A protein surface that mixes greasy and charged side chains sets a binder two chemical tasks at once. Nonpolar groups need a close-fitting cover that keeps water out, while any polar group that loses its water needs a new partner. The site considered here, formed by helices and neighbouring loops of a helix-turn-helix domain-containing protein from Actinomycetes, poses both. The binder is a nanobody (VHH), with three variable loops, CDR1 to CDR3, on a conserved framework.

Target sequence: MSTRFLTIADVAEQLQLSAQAVRALIRTGDLPAIQVGARKLWRIEDQALEDYIQRQLASTRAMVAAGWGEDEEP

Starting nanobody: EVKLVESGGGLVQPGGSLRLSCAASGFTLSGYLVGWYRQTPGKQRDLVADILFGGITHYGDSVKGRFTISRDNTKNTVYLQMNSLKPEDTAVYYCAAFDVFGAKHAYWGQGTQVTVSS

Folding the sequences together gives this model.
Amino acid sequence: MSTRFLTIADVAEQLQLSAQAVRALIRTGDLPAIQVGARKLWRIEDQALEDYIQRQLASTRAMVAAGWGEDEEP
Amino acid sequence: EVKLVESGGGLVQPGGSLRLSCAASGFTLSGYLVGWYRQTPGKQRDLVADILFGGITHYGDSVKGRFTISRDNTKNTVYLQMNSLKPEDTAVYYCAAFDVFGAKHAYWGQGTQVTVSS
């Protein structure tokens, strides 16, 4: 089972974000999503979420390699 | 109080093993990218391994096959199992947690010394 669709709530739980933050990612195009059915419910393909996660990981690792976080305070 | 506490460092002979622990207090590690970094004097910190939810892991080339990173959410702790240790693994090992999806917070531990020597 490699193709699966997630709800906004599923994505929010997985990323530890609010539903509002997830809707913002959809609105900006950072997280591709579709609307389905007569109620226009948002659905996110699990591959699209995986791609987003990988982009954020790569960005974070690059920032850390450049020295991010070593001089910053909480 | 928010902090990361490393433990498990020490002196070990080449070929030996150590298990490092990184325990978080004051916040939950779920959702964070948690990583181990190591640093020798005069050099930048190098990524050893990191782990995200769902078993998403990454290892530096020099430690693949010898080190294993794991997460125990019930203990709010991340571990680094280090096997087949070499003198070149000698360094201060730091645990760090990064808020990859949010406001880009970074938390670092104080470091634990690992020395691999005859």

Residues are numbered sequentially along each chain, without an antibody numbering scheme. Every structure and every shift in binding comes from computation, not experiment. Mutations are always in the nanobody, and each variant is built on and compared with the baseline, the best design up to that point.

## Variant 1: F53N

In the starting design, F53 in CDR2 rests against Q14, L15 and I53 of the target. Replacing it with asparagine leaves predicted affinity about the same. N53 only grazes target Q16, so the ring's packing is lost at little apparent cost, which the contacts do not explain. The baseline keeps F53.

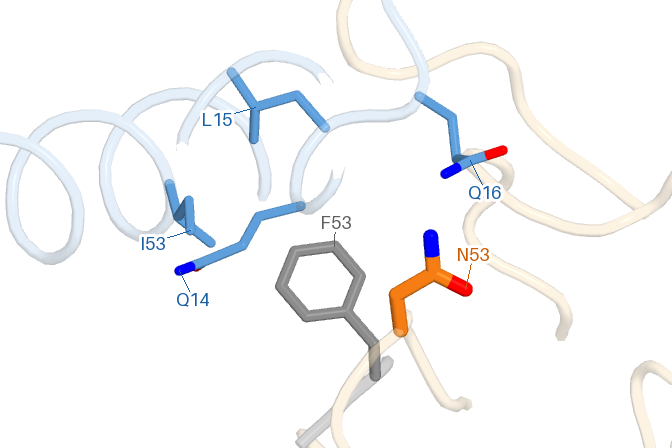
F53N is shown with the old side chain in gray, the new one in orange, and target Q14, L15, Q16 and I53 in blue. Each close-up shows one of several predicted models, with close polar atoms joined by dashes; some don't hold up in repeat predictions, and the text doesn't count them.

## Variant 2: D50I

D50 in CDR2 forms a salt bridge with target R61. With isoleucine in its place, computed binding goes down sharply, and the nanobody can no longer be placed reliably on the target. A hydrocarbon side chain cannot pair with arginine's positive charge, so the missing bridge is the likely cause.

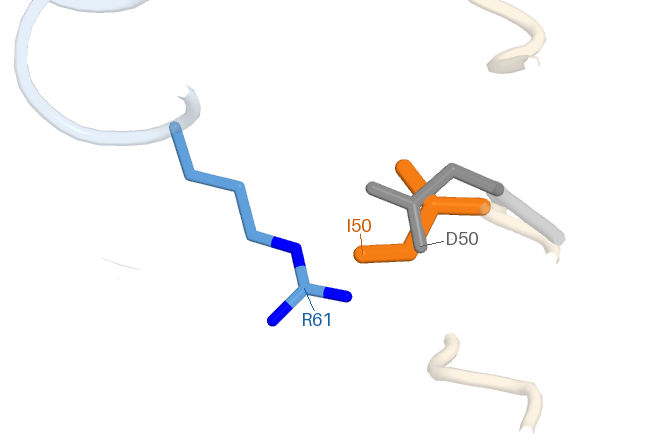
D50I is overlaid on the baseline pose beside target R61.

## Variant 3: A106V

This mutation adds two methyl groups to A106, a CDR3 residue lying against target W68. Predicted affinity is essentially unchanged. V106 makes only glancing contact with target G69, suggesting that the extra bulk finds no useful surface to cover. Alanine stays.

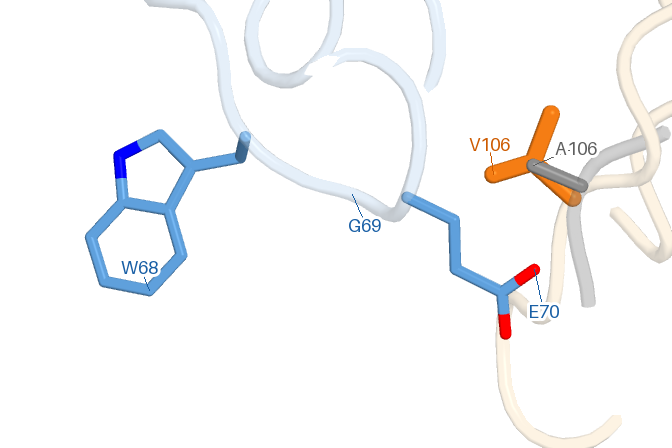
A106V appears with target W68, G69 and E70.

## Variant 4: I56R

I56 in CDR2, which only brushes target I53 and L57, becomes arginine. Computed binding goes up. R56 forms a salt bridge with target E50 and packs against target I53. Arginine probably suits this spot because its hydrocarbon stem can lie along a nonpolar surface while its charged tip reaches an acid. I56R joins the baseline.

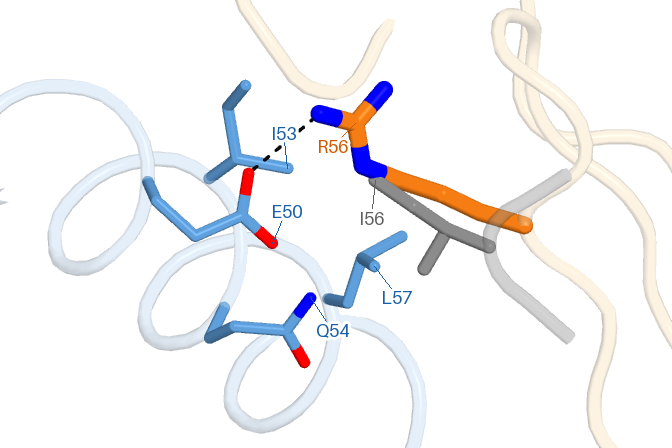
I56R is drawn among target E50, I53, Q54 and L57.

## Variant 5: H58F

H58 in CDR2 leans on target R61. When phenylalanine replaces it, computed binding holds roughly steady. The new ring also lies against R61, so either ring seems able to make this contact. Elsewhere, nanobody F53 trades target L15 for I53, and nanobody K104 gains contact with target W68. The mutation is not carried forward.

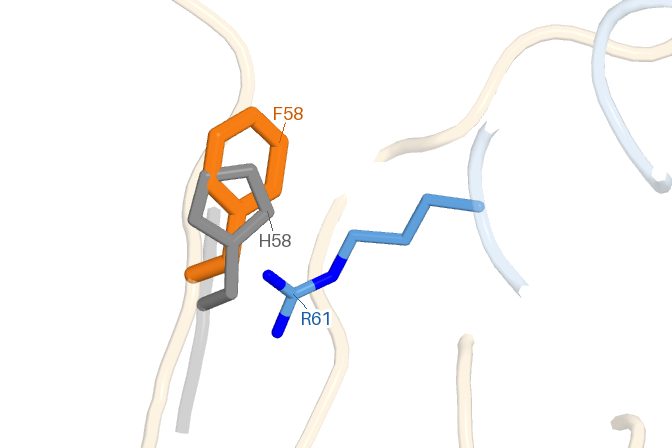
H58F is shown next to target R61.

## Variant 6: F53T

In the current baseline, nanobody F53 touches target Q14 and L15. Threonine here decreases predicted affinity greatly and leaves no dependable model of the complex. Loss of the ring cannot be the whole explanation, since asparagine is tolerated in the starting design. Threonine's branching near the backbone may matter, or the ring may count for more with nanobody R56 present.

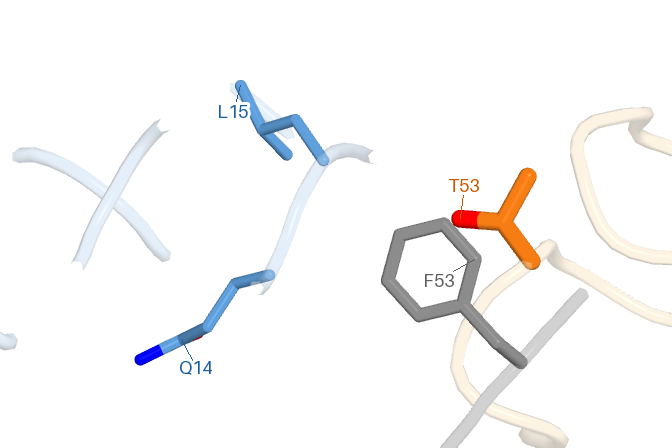
F53T is superimposed on the baseline pose with target Q14 and L15.

## Variant 7: D50N

Asparagine keeps nearly the shape of D50, the partner of target R61, but removes its charge. Computed binding goes down steeply, with no trustworthy bound arrangement. Because a polar look-alike serves no better than isoleucine, the negative charge itself appears to be what this position needs.

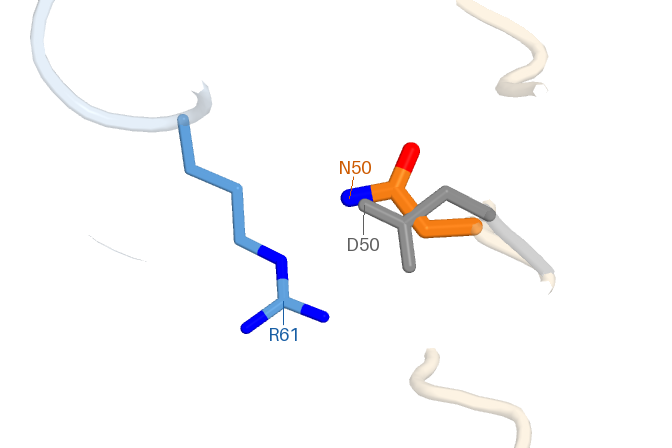
D50N is laid onto the baseline pose near target R61.

## Variant 8: L52N and A106L

L52 in CDR2, which covers target L57, becomes asparagine, while A106, beside target W68, becomes leucine. The pair brings a large decrease in predicted affinity, and the new contacts are too uncertain to read. A polar amide may be a poor neighbour for L57, or the larger leucine may crowd W68, but the two effects cannot be separated.

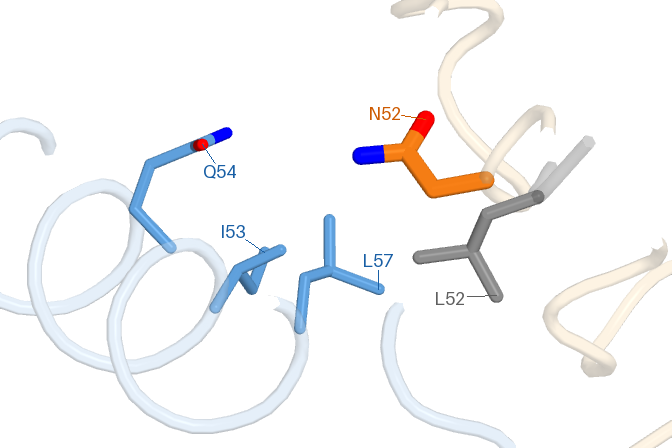
L52N is shown with target I53, Q54 and L57.

## Variant 9: R56W and F101L

Tryptophan replaces R56, which pairs with target E50 and touches target I53. Leucine replaces F101, a CDR3 residue nestled among target L15, L17, Y52, I53 and Q56. Predicted affinity decreases sharply, and no well-defined complex emerges. The variant both gives up a salt bridge and shrinks a well-packed side chain, and either could account for the loss.

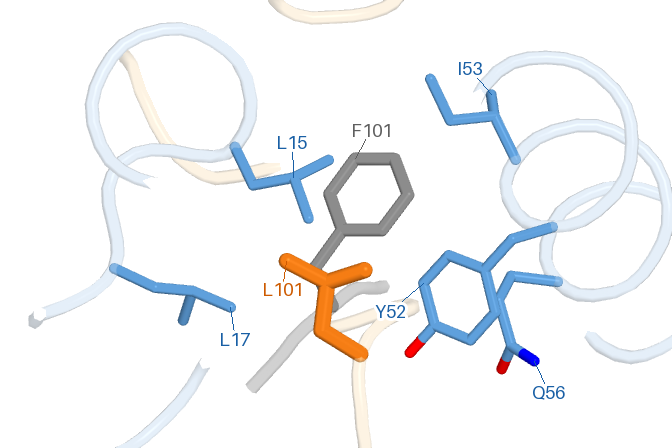
F101L appears amid target L15, L17, Y52, I53 and Q56.

## Variant 10: F53R

Here the F53 ring, lying on target Q14 and L15, gives way to a long, positively charged arginine. Computed binding goes down by a wide margin, and the nanobody's placement becomes uncertain. Holding a charge next to L15 may cost more than holding asparagine's small neutral amide there, although those two variants come from different baselines.

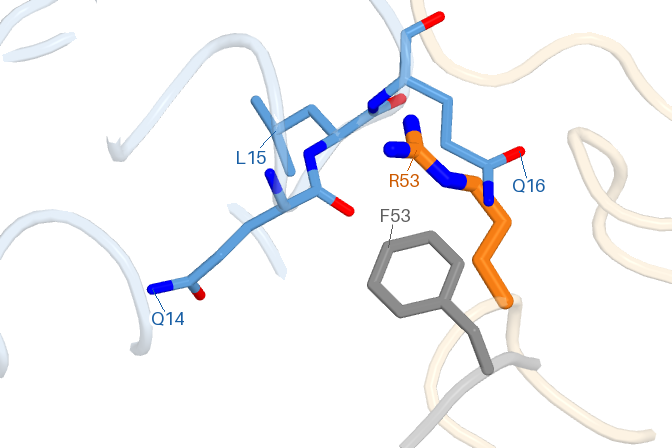
F53R is overlaid on the baseline pose alongside target Q14, L15 and Q16.

## Variant 11: F53I and Y107D

Isoleucine takes over from F53 beside target Q14 and L15, and aspartate replaces Y107, a CDR3 residue with no lasting target contact. Predicted affinity decreases greatly, leaving no reliable interface to inspect. Isoleucine branches near the backbone as threonine does and might fit poorly for the same reason. Y107D could also unsettle CDR3, so the cause remains open.

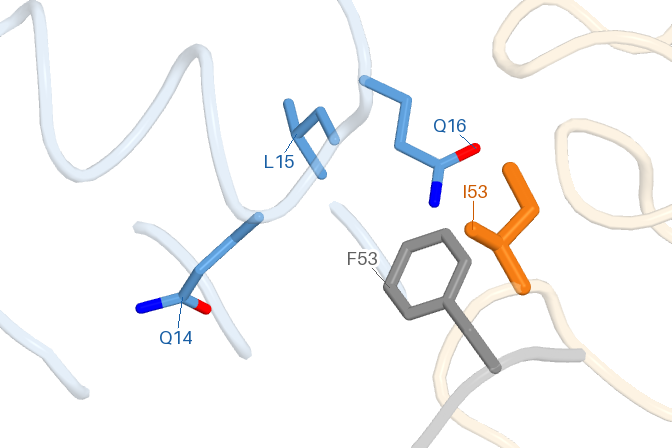
F53I is placed on the baseline pose with target Q14, L15 and Q16.

## Variant 12: F101V

F101 now changes alone, putting valine where the ring meets target L15, L17, Y52, I53 and Q56. Computed binding goes down markedly, without a convincing bound structure. Valine is probably too short to fill this largely hydrophobic pocket. A need for a large ring would also fit the result for F101L, though that variant carries a second mutation.

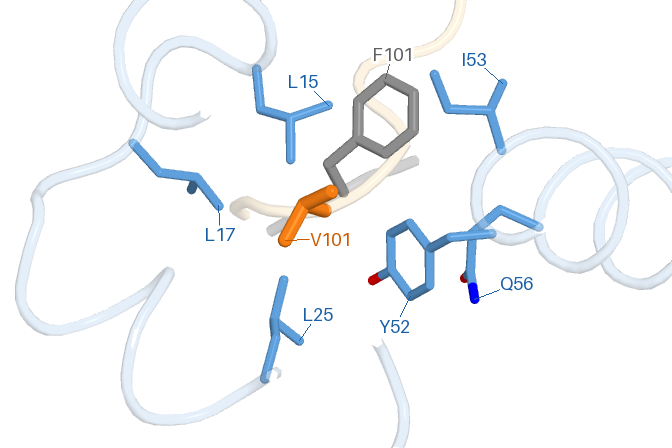
F101V is drawn with target L15, L17, L25, Y52, I53 and Q56.

## Variant 13: L52W

Nanobody L52, in contact with target L57, is enlarged to tryptophan. A steep decrease in predicted affinity follows, and the binding geometry is unresolved. Hydrophobic character alone seems insufficient, perhaps because the indole is too bulky. Together with the variant containing L52N, this hints at a preference for a medium-sized nonpolar side chain.

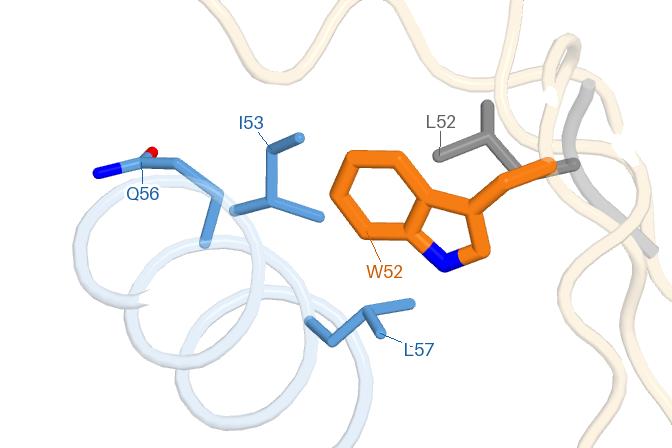
L52W is shown beside target I53, Q56 and L57.

## Variant 14: F53L and F98Q

Two nanobody phenylalanines change together. F53, on target Q14 and L15, becomes leucine, and F98 in CDR3, on target T60, V64 and W68, becomes glutamine. Computed binding goes down heavily, and the complex cannot be modelled with confidence. Glutamine may be too polar for that mostly nonpolar patch, but position 53 is sensitive enough that its mutation could be responsible instead.

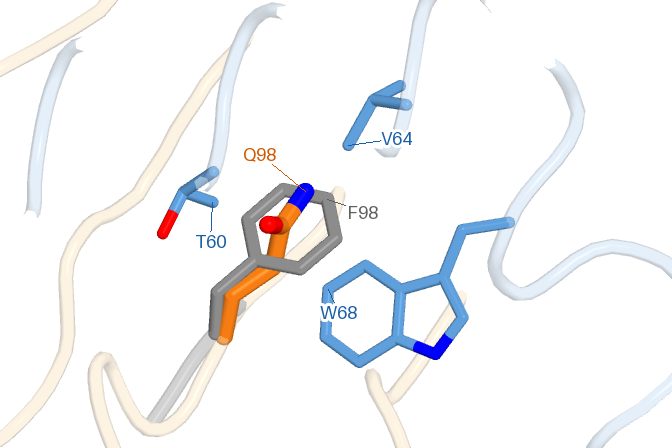
F98Q is superimposed on the baseline pose with target T60, V64 and W68.

## Variant 15: H58A and F98I

H58, against target R61, is trimmed to alanine, and F98, against target T60, V64 and W68, becomes isoleucine. Predicted affinity increases. A58 scarcely reaches R61, while I98 keeps T60 and W68 but lets go of V64. In addition, nanobody F53 picks up target I53, and nanobody K104 picks up target W68.

The smaller side chains may let the surfaces settle together, with isoleucine preserving the nonpolar character that glutamine lacks. Neither mutation is tested alone, so the gain belongs to the pair, and both enter the baseline.

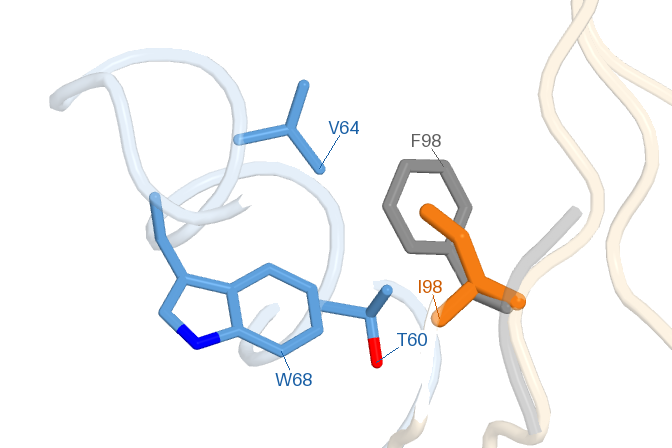
F98I appears with target T60, V64 and W68.

## Variant 16: D99R

D99 in CDR3 has no persistent contact with the target, and arginine reverses its charge and lengthens its reach. Computed binding goes up substantially. R99 hydrogen-bonds to the backbone of target L15 and Q16. Framework residue W108 also gains contact with target E70, while nanobody F53 loses target I53 and nanobody I98 loses target T60.

The likely reason is that backbone carbonyls near the end of a helix often lack partners, and arginine can donate the hydrogen bonds that aspartate cannot. D99R is kept.

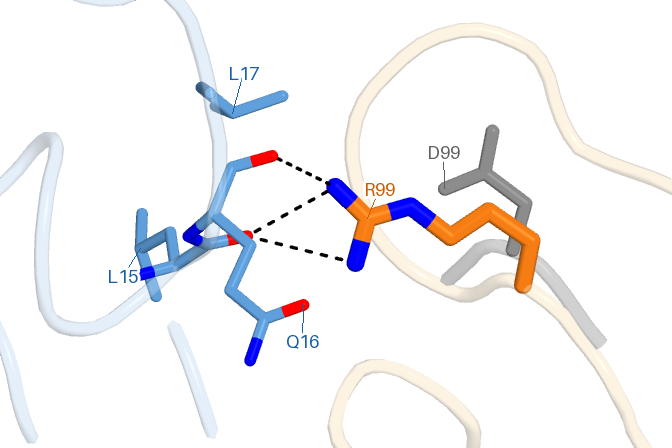
D99R is shown with target L15, Q16 and L17.

## What the target asks of a binder

The best design of the series carries I56R, H58A, F98I and D99R. Its predicted affinity is far above that of the start, and its interface is modelled with confidence.

Final nanobody: EVKLVESGGGLVQPGGSLRLSCAASGFTLSGYLVGWYRQTPGKQRDLVADILFGGRTAYGDSVKGRFTISRDNTKNTVYLQMNSLKPEDTAVYYCAAIRVFGAKHAYWGQGTQVTVSS

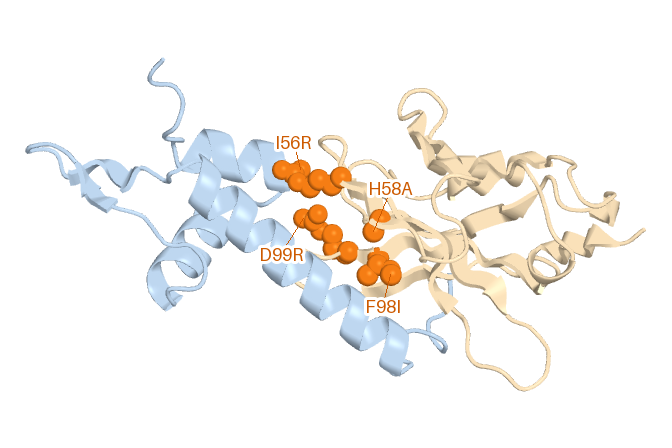
The whole final complex shows the target in pale blue and the nanobody in pale orange, with side chains that differ from the start as orange spheres.

The predictions favor a hydrophobic centre with closely matched side chains. Nanobody F101 supplies a large ring for the pocket around target L15, L17 and Y52, while nanobody L52 and L33 cover target L57. Target W68 is met by nanobody I98, K104 and A106, and target V64 by framework residues Y37 and W108. Position 98 need not be aromatic, at least alongside a small residue at 58. The roles of nanobody L33, Y37, K104 and W108 rest on modelled contacts alone, since no variant changes them.

Around that centre, the predictions favor specific polar partners: an acid at nanobody position 50 for target R61, an arginine at 56 for target E50, and an arginine at 99 for the backbone of target L15 and Q16. They argue against removing the charge at 50, shrinking the ring at 101 or putting a bulky ring at 52. At nanobody position 53, threonine and arginine are disfavored, and phenylalanine remains the safest predicted choice, even though asparagine is tolerated in the starting design.